Our target is the small ribosomal subunit protein bS6 from Alphaproteobacteria, with this sequence: MSFYENIFIARQDLSPNQVDALVEGYKKLVQDQKGEVKEHEYWGLRTLAYPIRKNRRGHYVLLKIKASGKTISALRHEMNLNEDILKSLSVKVDKLEEGPSVMMQTKRDSE

Our binder is a nanobody of 113 residues, which starts as: DVQLQASGGGSVQAGGSLRLSCVASQNILENAEMGWYRQVPGSQRERVALIFGGSAFYAGSVEGRFTISRDNAKNSIYLQMNNLKPEDSAVYYCRAGYGGTYWGQGTQVTVSS

Predicted structure:
């Protein structure tokens, strides 16, 4: 088991409830693969560097995950197939910080 | 392996400005999580700024004073630091998240009162 941070960007027209549903779906996928999403953070609806599938903005979500590499590969595969996910990245980290990240302490850019 | 080369540190009086640069050895910035961290001796390394997908995020202690930016053509990220305070004195590290985590060497920033 290792620690990962996954950042995903969801299409801009999703409601808050739909973003929550994405998070819960990925939590279940990780659990079914013997991992755990320890925490998640909503970083806001933010501007993209360039449009992705005609979205100029996207919902940024951080997942803090304890899982195997196989579980992360399965998560990445499912995110790549999901039309609601514009972009994602999983990064292996040495540890997961407990509690809200320092990034949650700032006001949103431009929104 | 991604290699990161950081530069731009130095000494400055409080209220001054500095600009840090970080060059990546590979064309990864579009798809990587890039950021700046800092560390004071005896303390943990802390995240200062992050950029991914074109949006930037900041620690509250530096918001409004620091700006992270990205130039994909030069494979570089920057940290513009304005209105510097003695509390900003630290070794600054750039970081790339791209599958794994990669660190540049530190660059010292010293702000005298």
């Amino acid at each position: 088991m290792s620690f990962y941070e996954n950042i995903f960007i969801a299409r801009q027209d999703l409601s808050p409830n739909q973003v929550d549903a994405l998070v819960e779906g990925y939590k279940k996928l990780v659990q079914d693969q013997k991992g755990e999403v320890k925490e998640h953070e909503y970083w806001g609806l933010r501007t993209l560097a360039y449009p992705i599938r005609k979205n100029r903005r996207g919902h940024y979500v951080l997942l803090k995950i304890k899982a195997s590499g196989k579980t992360i590969s399965a998560l990445r595969h499912e995110m790549n197939l999901n039309e609601d996910i514009l972009k994602s990245l999983s990064v292996k980290v040495d540890k997961l910080e407990e509690g809200p990240s320092v990034m949650m302490q700032t006001k949103r850019d431009s929104e | 392996d991604v290699q990161l080369q950081a530069s731009g540190g130095g000494s400055v009086q409080a209220g001054g400005s500095l600009r840090l640069s970080c060059v990546a050895s590979q064309n990864i910035l579009e798809n990587a999580e890039m950021g700046w961290y800092r560390q004071v001796p005896g303390s943990q390394r802390e995240r200062v700024a992050l950029i991914f997908g074109g949006s930037a995020f900041y620690a509250g202690s530096v918001e409004g004073r620091f700006t992270i930016s990205r130039d994909n053509a030069k494979n570089s990220i920057y940290l513009q630091m304005n209105n510097l305070k003695p509390e900003d004195s630290a070794v600054y590290y750039c970081r790339a998240g791209y599958g794994g985590t990669y660190w540049g060497q530190g660059t010292q920033v010293t702000v005298s009162s």

The site lies mostly on the target's strands. It offers nonpolar and aromatic side chains, including Ile7, Ile9, Trp43, Tyr60 and Leu89, among charged ones such as Glu5, Arg46 and Lys87. Target loops around Ala49 and Met103 complete it. The nanobody meets this surface with its three binding loops, CDR1, CDR2 and CDR3, and a little of its framework. We number each chain sequentially, without an antibody scheme.

All the structures and effects on binding here are computed, not measured. Each mutant is made from the best design so far, the working design, and compared with it.

We begin in CDR3, changing arginine 95 to tyrosine. The result is a large predicted loss. Arg95 only grazes the target's Val91 and Val93, yet the mutant cannot be placed reliably on the target. Charge or shape may matter here, but those faint contacts don't explain the loss.

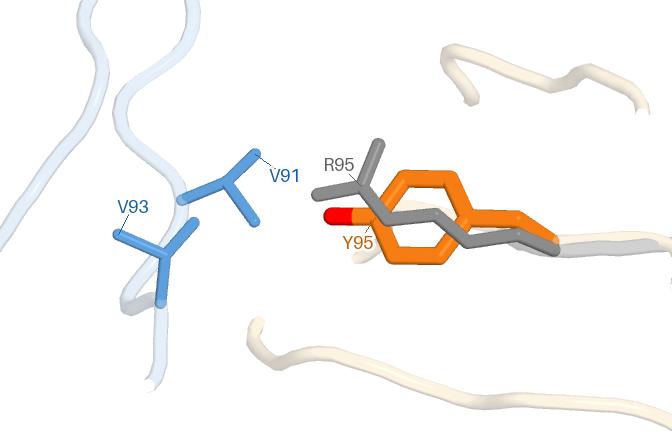
Arginine 95 to tyrosine, laid onto the earlier pose near target Val91 and Val93, with the old side chain gray, the new one orange and target residues blue. The close-ups each come from a single predicted structure, whose polar contacts are dashed; the text follows the consensus of the predictions, so the two can differ.

In CDR2, we change glycine 53 to aspartate, and get a predicted gain. Glycine makes backbone hydrogen bonds to the target's Ala49 and Tyr60. Aspartate still bonds to the Ala49 backbone, rests against target Ile9, Ala49 and Lys87, and forms a salt bridge with that lysine. The added packing and charge pairing plausibly outweigh a backbone hydrogen bond lost between binder Phe52 and target Tyr60. Asp53 joins the working design.

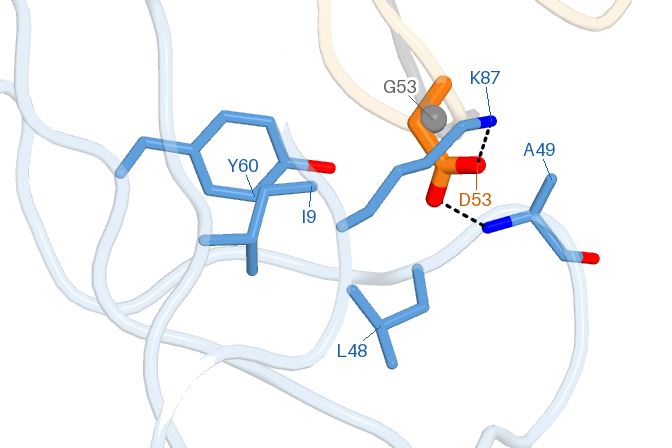
Glycine 53 to aspartate, with target Ile9, Ala49, Tyr60 and Lys87.

Two residues along, serine 55 to glutamine gives a large predicted loss. The serine nestles against the target's Arg46 and Tyr60 and hydrogen bonds to the backbone of its Thr47. With glutamine, the binding arrangement becomes uncertain. It can form hydrogen bonds too, but is probably too long for this spot.

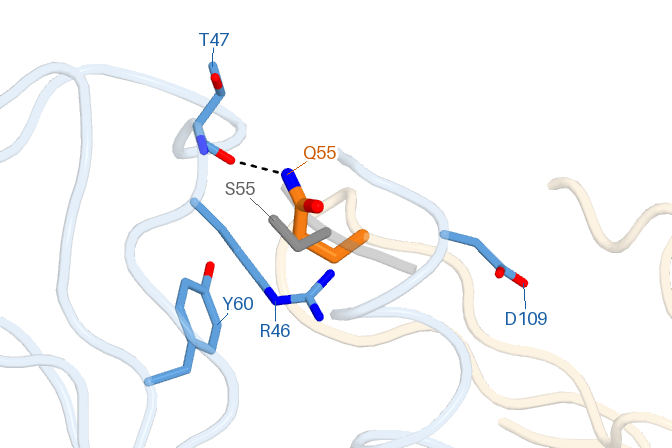
Serine 55 to glutamine, with target Arg46, Thr47, Tyr60 and Asp109.

Now take glycine 54 to threonine. The predicted loss is large. Glycine sits lightly beside target residues 47 to 49 and Tyr60. Threonine adds a hydrogen bond to the Thr47 backbone and contact with Ala49, while binder Leu50 reaches target Met103. But the binder's Ser55 loses its own bond to Thr47, and its Asp53 comes away from target Ile9. The new side chain seems to make its contacts at its neighbors' expense.

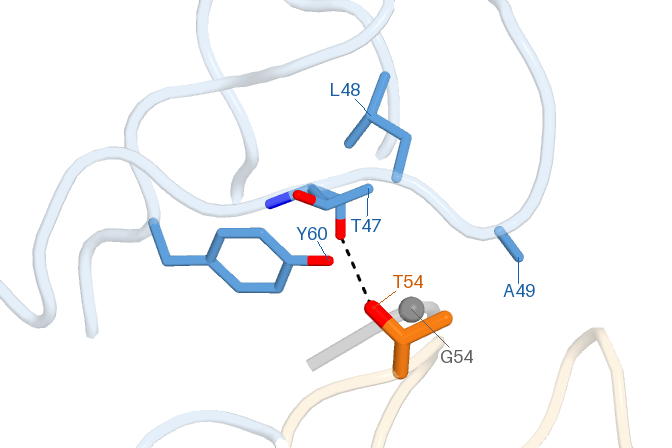
Glycine 54 to threonine, beside target Thr47, Leu48, Ala49 and Tyr60.

Changing alanine 56 to asparagine brings a large predicted loss. Alanine just brushes the target's Arg46, and the mutant has no dependable placement. The loop may lack room for a larger, polar residue, though the contacts cannot tell us.

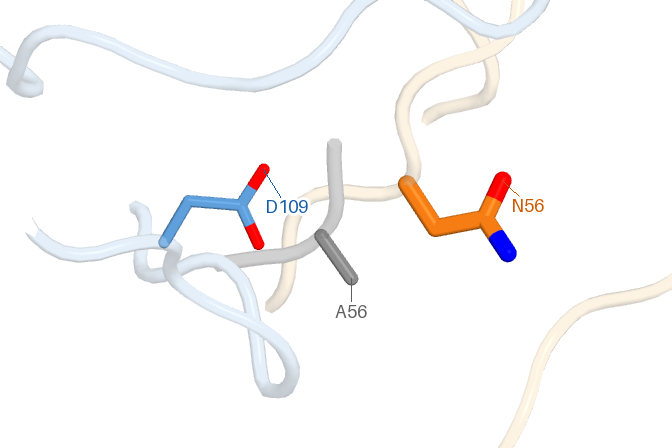
Alanine 56 to asparagine, with target Asp109.

The next mutant pairs phenylalanine 52 to tryptophan with phenylalanine 57 to tyrosine. Together they produce a large predicted loss. In the working design, Phe52 covers the target's Ile7, Ile9, Tyr60, Lys87 and Leu89, while Phe57 lies against its Trp43, Arg46, Tyr60 and Val102. The mutant yields no trustworthy complex. A bigger ring or an added hydroxyl could upset this largely nonpolar packing, but we cannot assign the loss to either mutation.

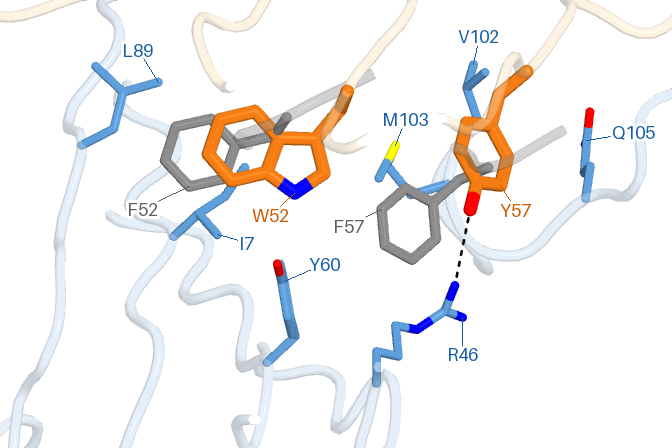
Phenylalanine 52 to tryptophan and phenylalanine 57 to tyrosine, among target residues including Ile7, Arg46, Tyr60 and Leu89.

Back in CDR3, glycine 100 to tryptophan comes out as a predicted loss. Glycine skims the target's Val91 and Lys92, whereas tryptophan leans on Lys92. The binder also gains backbone hydrogen bonds from Phe52 to target Tyr60 and from Thr101 to target Lys92, and its Asp53 meets target Leu48. These additions leave the loss unexplained, and remind us that more contact need not mean a better design.

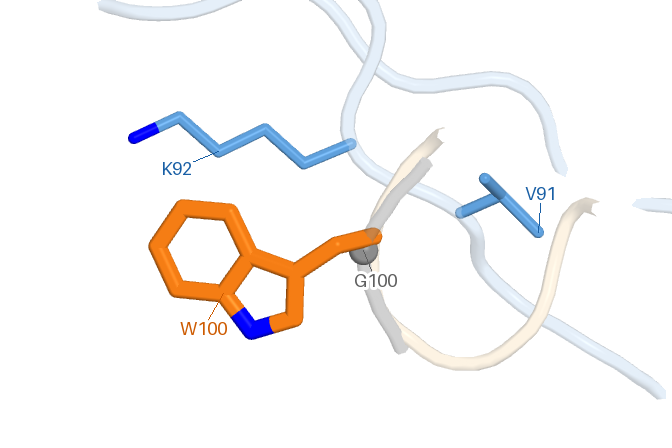
Glycine 100 to tryptophan, beside target Val91 and Lys92.

In the same loop we change tyrosine 98 to leucine, for a large predicted loss. Tyrosine has only marginal contact with target Val91, yet with leucine the nanobody's position is in doubt. Perhaps the ring supports the shape of CDR3, since its contact alone seems too slight to account for this.

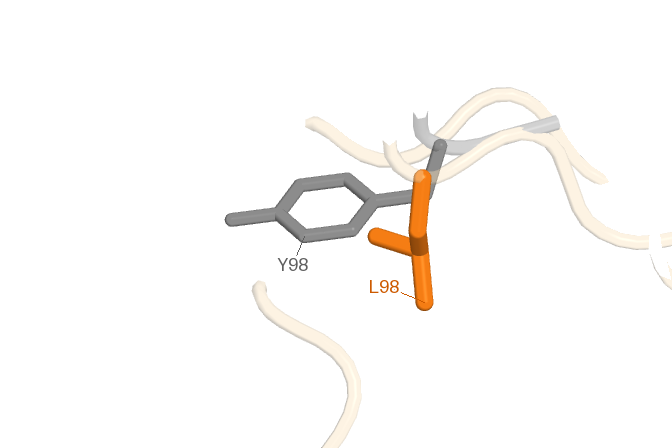
Tyrosine 98 to leucine, laid onto the earlier pose, with no target residue close enough to draw.

What about glycine 54 to phenylalanine? It is a large predicted loss. Where glycine hardly meets the target, the ring lies on its Ala49, and binder Arg47 and Ala59 pick up target Met103 and Val102, respectively. As with threonine, however, binder Ser55 loses its hydrogen bond to target Thr47. Two quite different side chains share that cost, suggesting that the loop needs glycine's small size or backbone freedom.

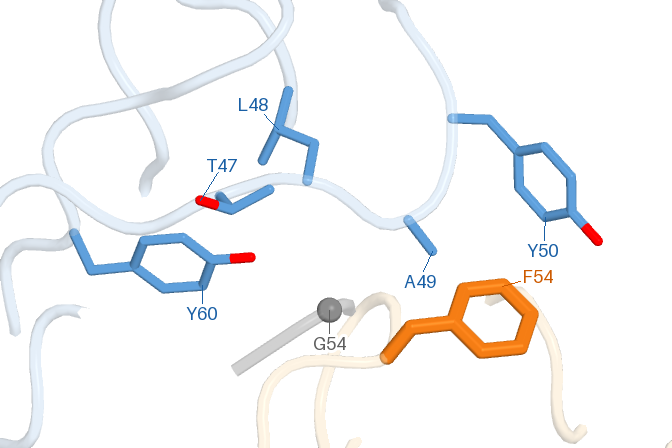
Glycine 54 to phenylalanine, with target Thr47, Ala49, Tyr50 and Tyr60.

With serine 55 to leucine, we see a large predicted loss. Leucine has no hydroxyl to offer the backbone of target Thr47, and brings more bulk to the space by target Arg46 and Tyr60. Either could matter, but the modelled complex is too uncertain to show new contacts.

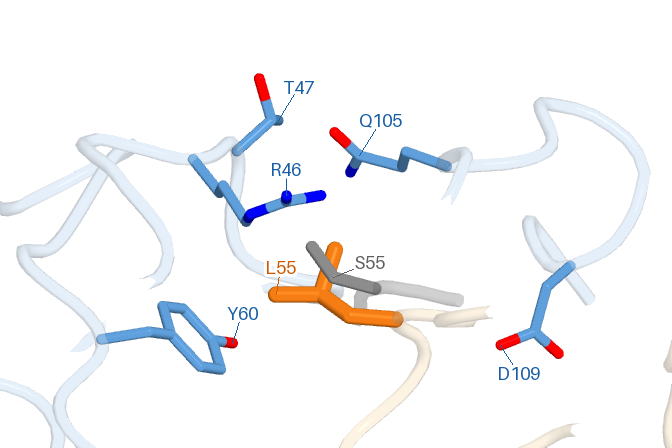
Serine 55 to leucine, with target Arg46, Thr47, Tyr60 and Gln105.

Serine 55 to threonine likewise gives a large predicted loss, with no reliable placement. Threonine keeps a hydroxyl that could in principle bond to target Thr47, and adds only a methyl group. Taken with glutamine and leucine, this suggests that serine's compact shape matters, and that a hydroxyl is not enough.

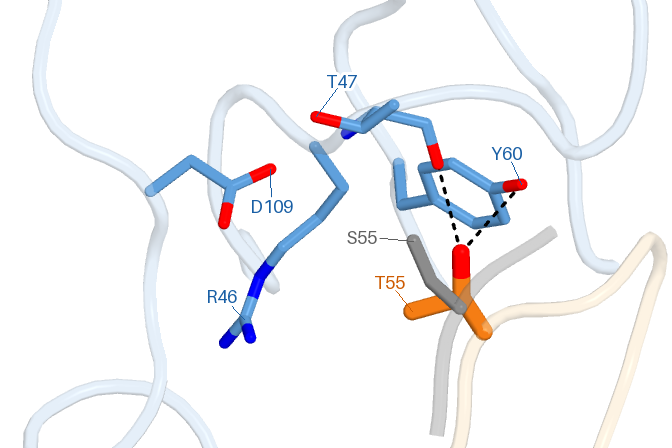
Serine 55 to threonine, with target Arg46, Thr47, Tyr60 and Asp109.

In CDR3, we turn threonine 101 to isoleucine. A predicted loss follows. Threonine hydrogen bonds to the backbone of target Lys92, and isoleucine trades that for nonpolar contact with the target's Val91 and Val93. Along this strand, satisfying a polar backbone group appears to be worth more than the extra packing.

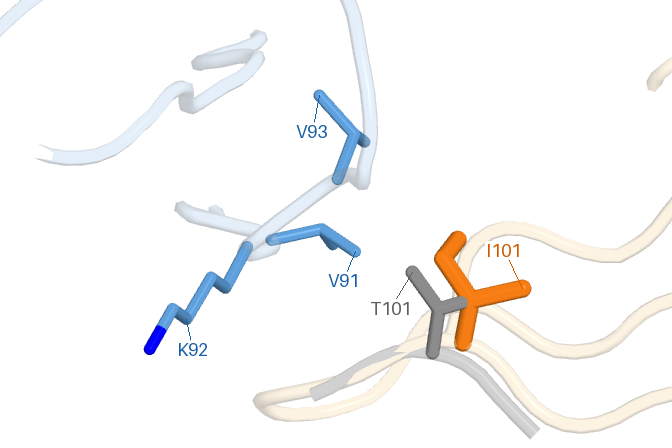
Threonine 101 to isoleucine, along target Val91, Lys92 and Val93.

Moving to CDR1, glutamate 33 to leucine gives a predicted gain. Glutamate touches target Ile7, but holds its negative charge close to the target's Glu5. Leucine is neutral and makes only light contact with target Glu5 and Leu89. Meanwhile, binder Arg95 forms a salt bridge with Glu5, and binder Tyr58 gains a backbone hydrogen bond with target Met104. Relieving the repulsion with a nonpolar residue may be what helps. The working design now carries Leu33 and Asp53.

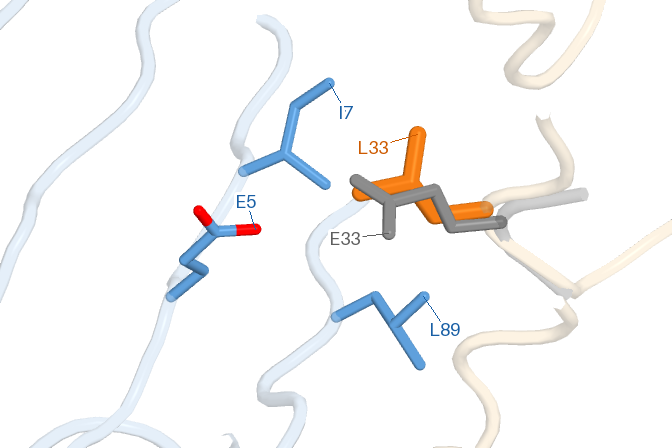
Glutamate 33 to leucine, with target Glu5, Ile7 and Leu89.

On that background, glycine 100 to arginine leaves predicted binding essentially unchanged. Like glycine, arginine scarcely engages the target's Val91 and Lys92. So this position can accept a long side chain, despite the tryptophan result, but the charge finds no evident partner. We keep glycine.

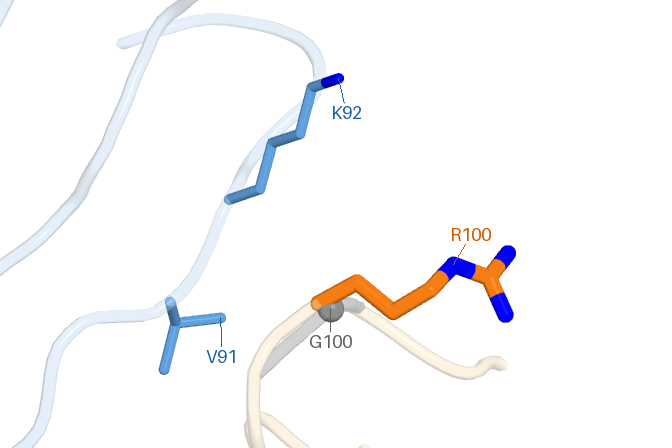
Glycine 100 to arginine, beside target Val91 and Lys92.

Next we combine aspartate 53 to serine with tyrosine 58 to phenylalanine. The prediction is about level with the working design. Serine gives up aspartate's packing and its salt bridge to target Lys87, and makes backbone hydrogen bonds to target Ala49 and Tyr60. Phenylalanine replaces tyrosine's backbone bond to target Met104 with packing, and still touches target Thr106.

Elsewhere, binder Glu30 meets target Tyr50, binder Arg47 meets target Pro100, and binder Phe52 regains its backbone bond to Tyr60. These changes may offset one another. The salt bridge is dispensable in this combination at least, but neither mutation is carried forward.

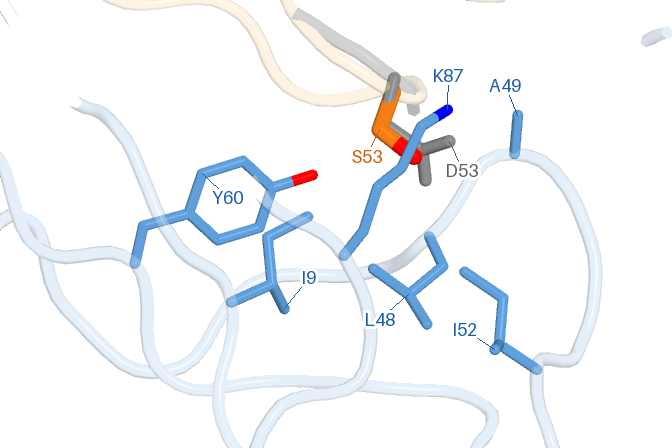
Aspartate 53 to serine, with target Ile9, Ala49, Tyr60 and Lys87.

When we change leucine 33 to asparagine, the outcome is a large predicted loss. Leucine's contacts with target Glu5 and Leu89 are faint, yet the asparagine mutant has no convincing placement. Since both residues are neutral, removing glutamate's charge cannot be the whole story. A nonpolar side chain probably suits the neighborhood of target Ile7 and Leu89 better than an amide that needs hydrogen bond partners.

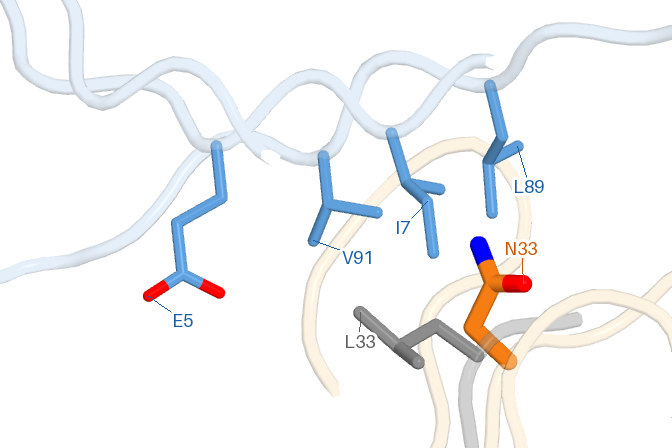
Leucine 33 to asparagine, laid onto the earlier pose near target Glu5, Ile7, Leu89 and Val91.

Now consider alanine 59 to tryptophan together with glycine 100 to asparagine. The pair yields a predicted gain. Alanine hardly reaches the target's Val102 and Met103, whereas tryptophan spreads across its Trp43, Ser101 and Met103. Asparagine, like glycine, only grazes target Val91 and Lys92.

In the binder's framework, Arg47 switches its salt bridge from target Glu5 to Glu41, which brings it near the positive charge of target Lys64. Target Lys87 loses a backbone hydrogen bond from binder Glu30 and packing from binder Asp53. The contacts point toward the tryptophan, but this mutant cannot separate the two mutations. Both enter the working design.

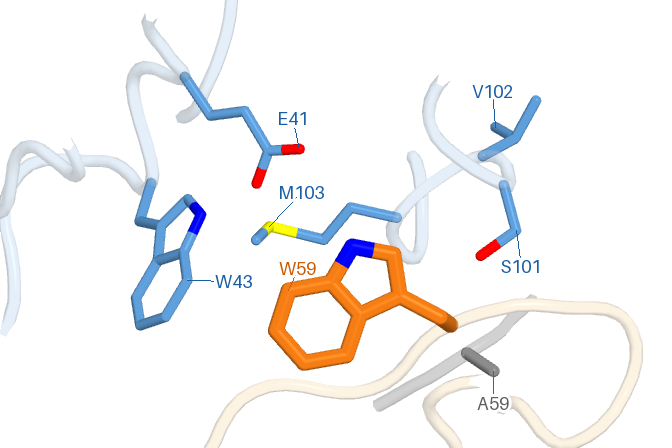
Alanine 59 to tryptophan, with target Glu41, Trp43, Ser101 and Met103.

From there, tryptophan 59 to leucine results in a predicted loss. The ring's packing against target Trp43, Ser101 and Met103 gives way to glancing contact with Val102 and Met103, much as with alanine. Binder Arg47 returns from target Glu41 to Glu5, and binder Leu50 and Asp53 gain contact with target Met103 and Lys87, respectively. Because Asn100 stays in place, this isolates a preference for tryptophan over leucine, probably because the broad ring spans a gap that leucine cannot. We keep Trp59.

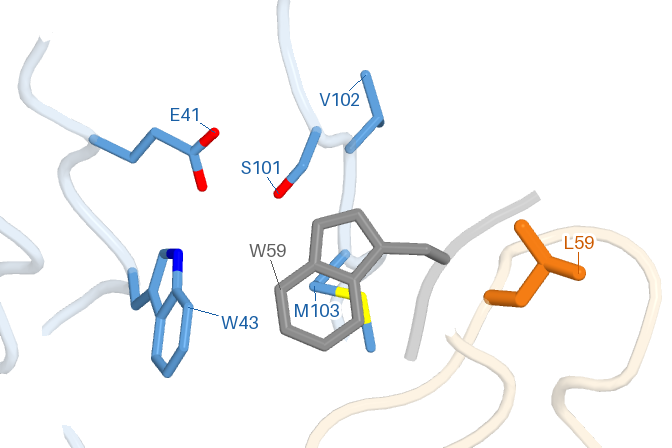
Tryptophan 59 to leucine, with target Glu41, Trp43, Ser101 and Met103.

The best design overall therefore carries Leu33, Asp53, Trp59 and Asn100. It shows a large predicted gain over the start, with a confidently modelled interface, and reads: DVQLQASGGGSVQAGGSLRLSCVASQNILENALMGWYRQVPGSQRERVALIFDGSAFYWGSVEGRFTISRDNAKNSIYLQMNNLKPEDSAVYYCRAGYGNTYWGQGTQVTVSS

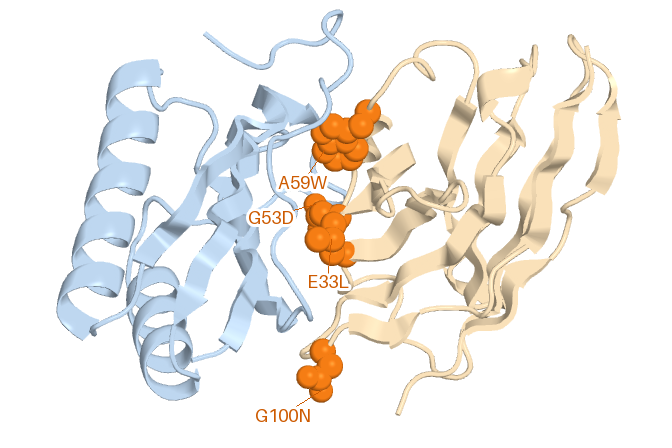
The whole final complex, with the target pale blue, the binder pale orange and the side chains that differ from the start as orange spheres.

So what does this target want from a binder? The predictions favor an interface carried mainly by CDR2, with aromatic side chains on the nonpolar patches. Binder Phe52 covers target Ile7, Ile9 and Leu89, while binder Phe57 and Trp59 gather around target Trp43 and Met103. Between those rings, the predictions favor compact residues: Asp53 pairing with target Lys87, then Gly54, Ser55 bonding to the backbone of target Thr47, and Ala56. Serine can serve at 53, at least alongside Phe58.

Near target Glu5, they favor a nonpolar leucine at binder position 33 and a positive partner in binder Arg95. In CDR3, they favor keeping Tyr98, along with the hydrogen bonds from Gly99 and Thr101 to the backbone of target Lys92. Binder position 100 is more permissive, although tryptophan brings a predicted loss.

They argue against acidic or amide side chains at binder position 33, extra bulk at 54 through 56, enlarging Phe52 and Phe57 together, and trading the hydroxyl at 101 for nonpolar packing.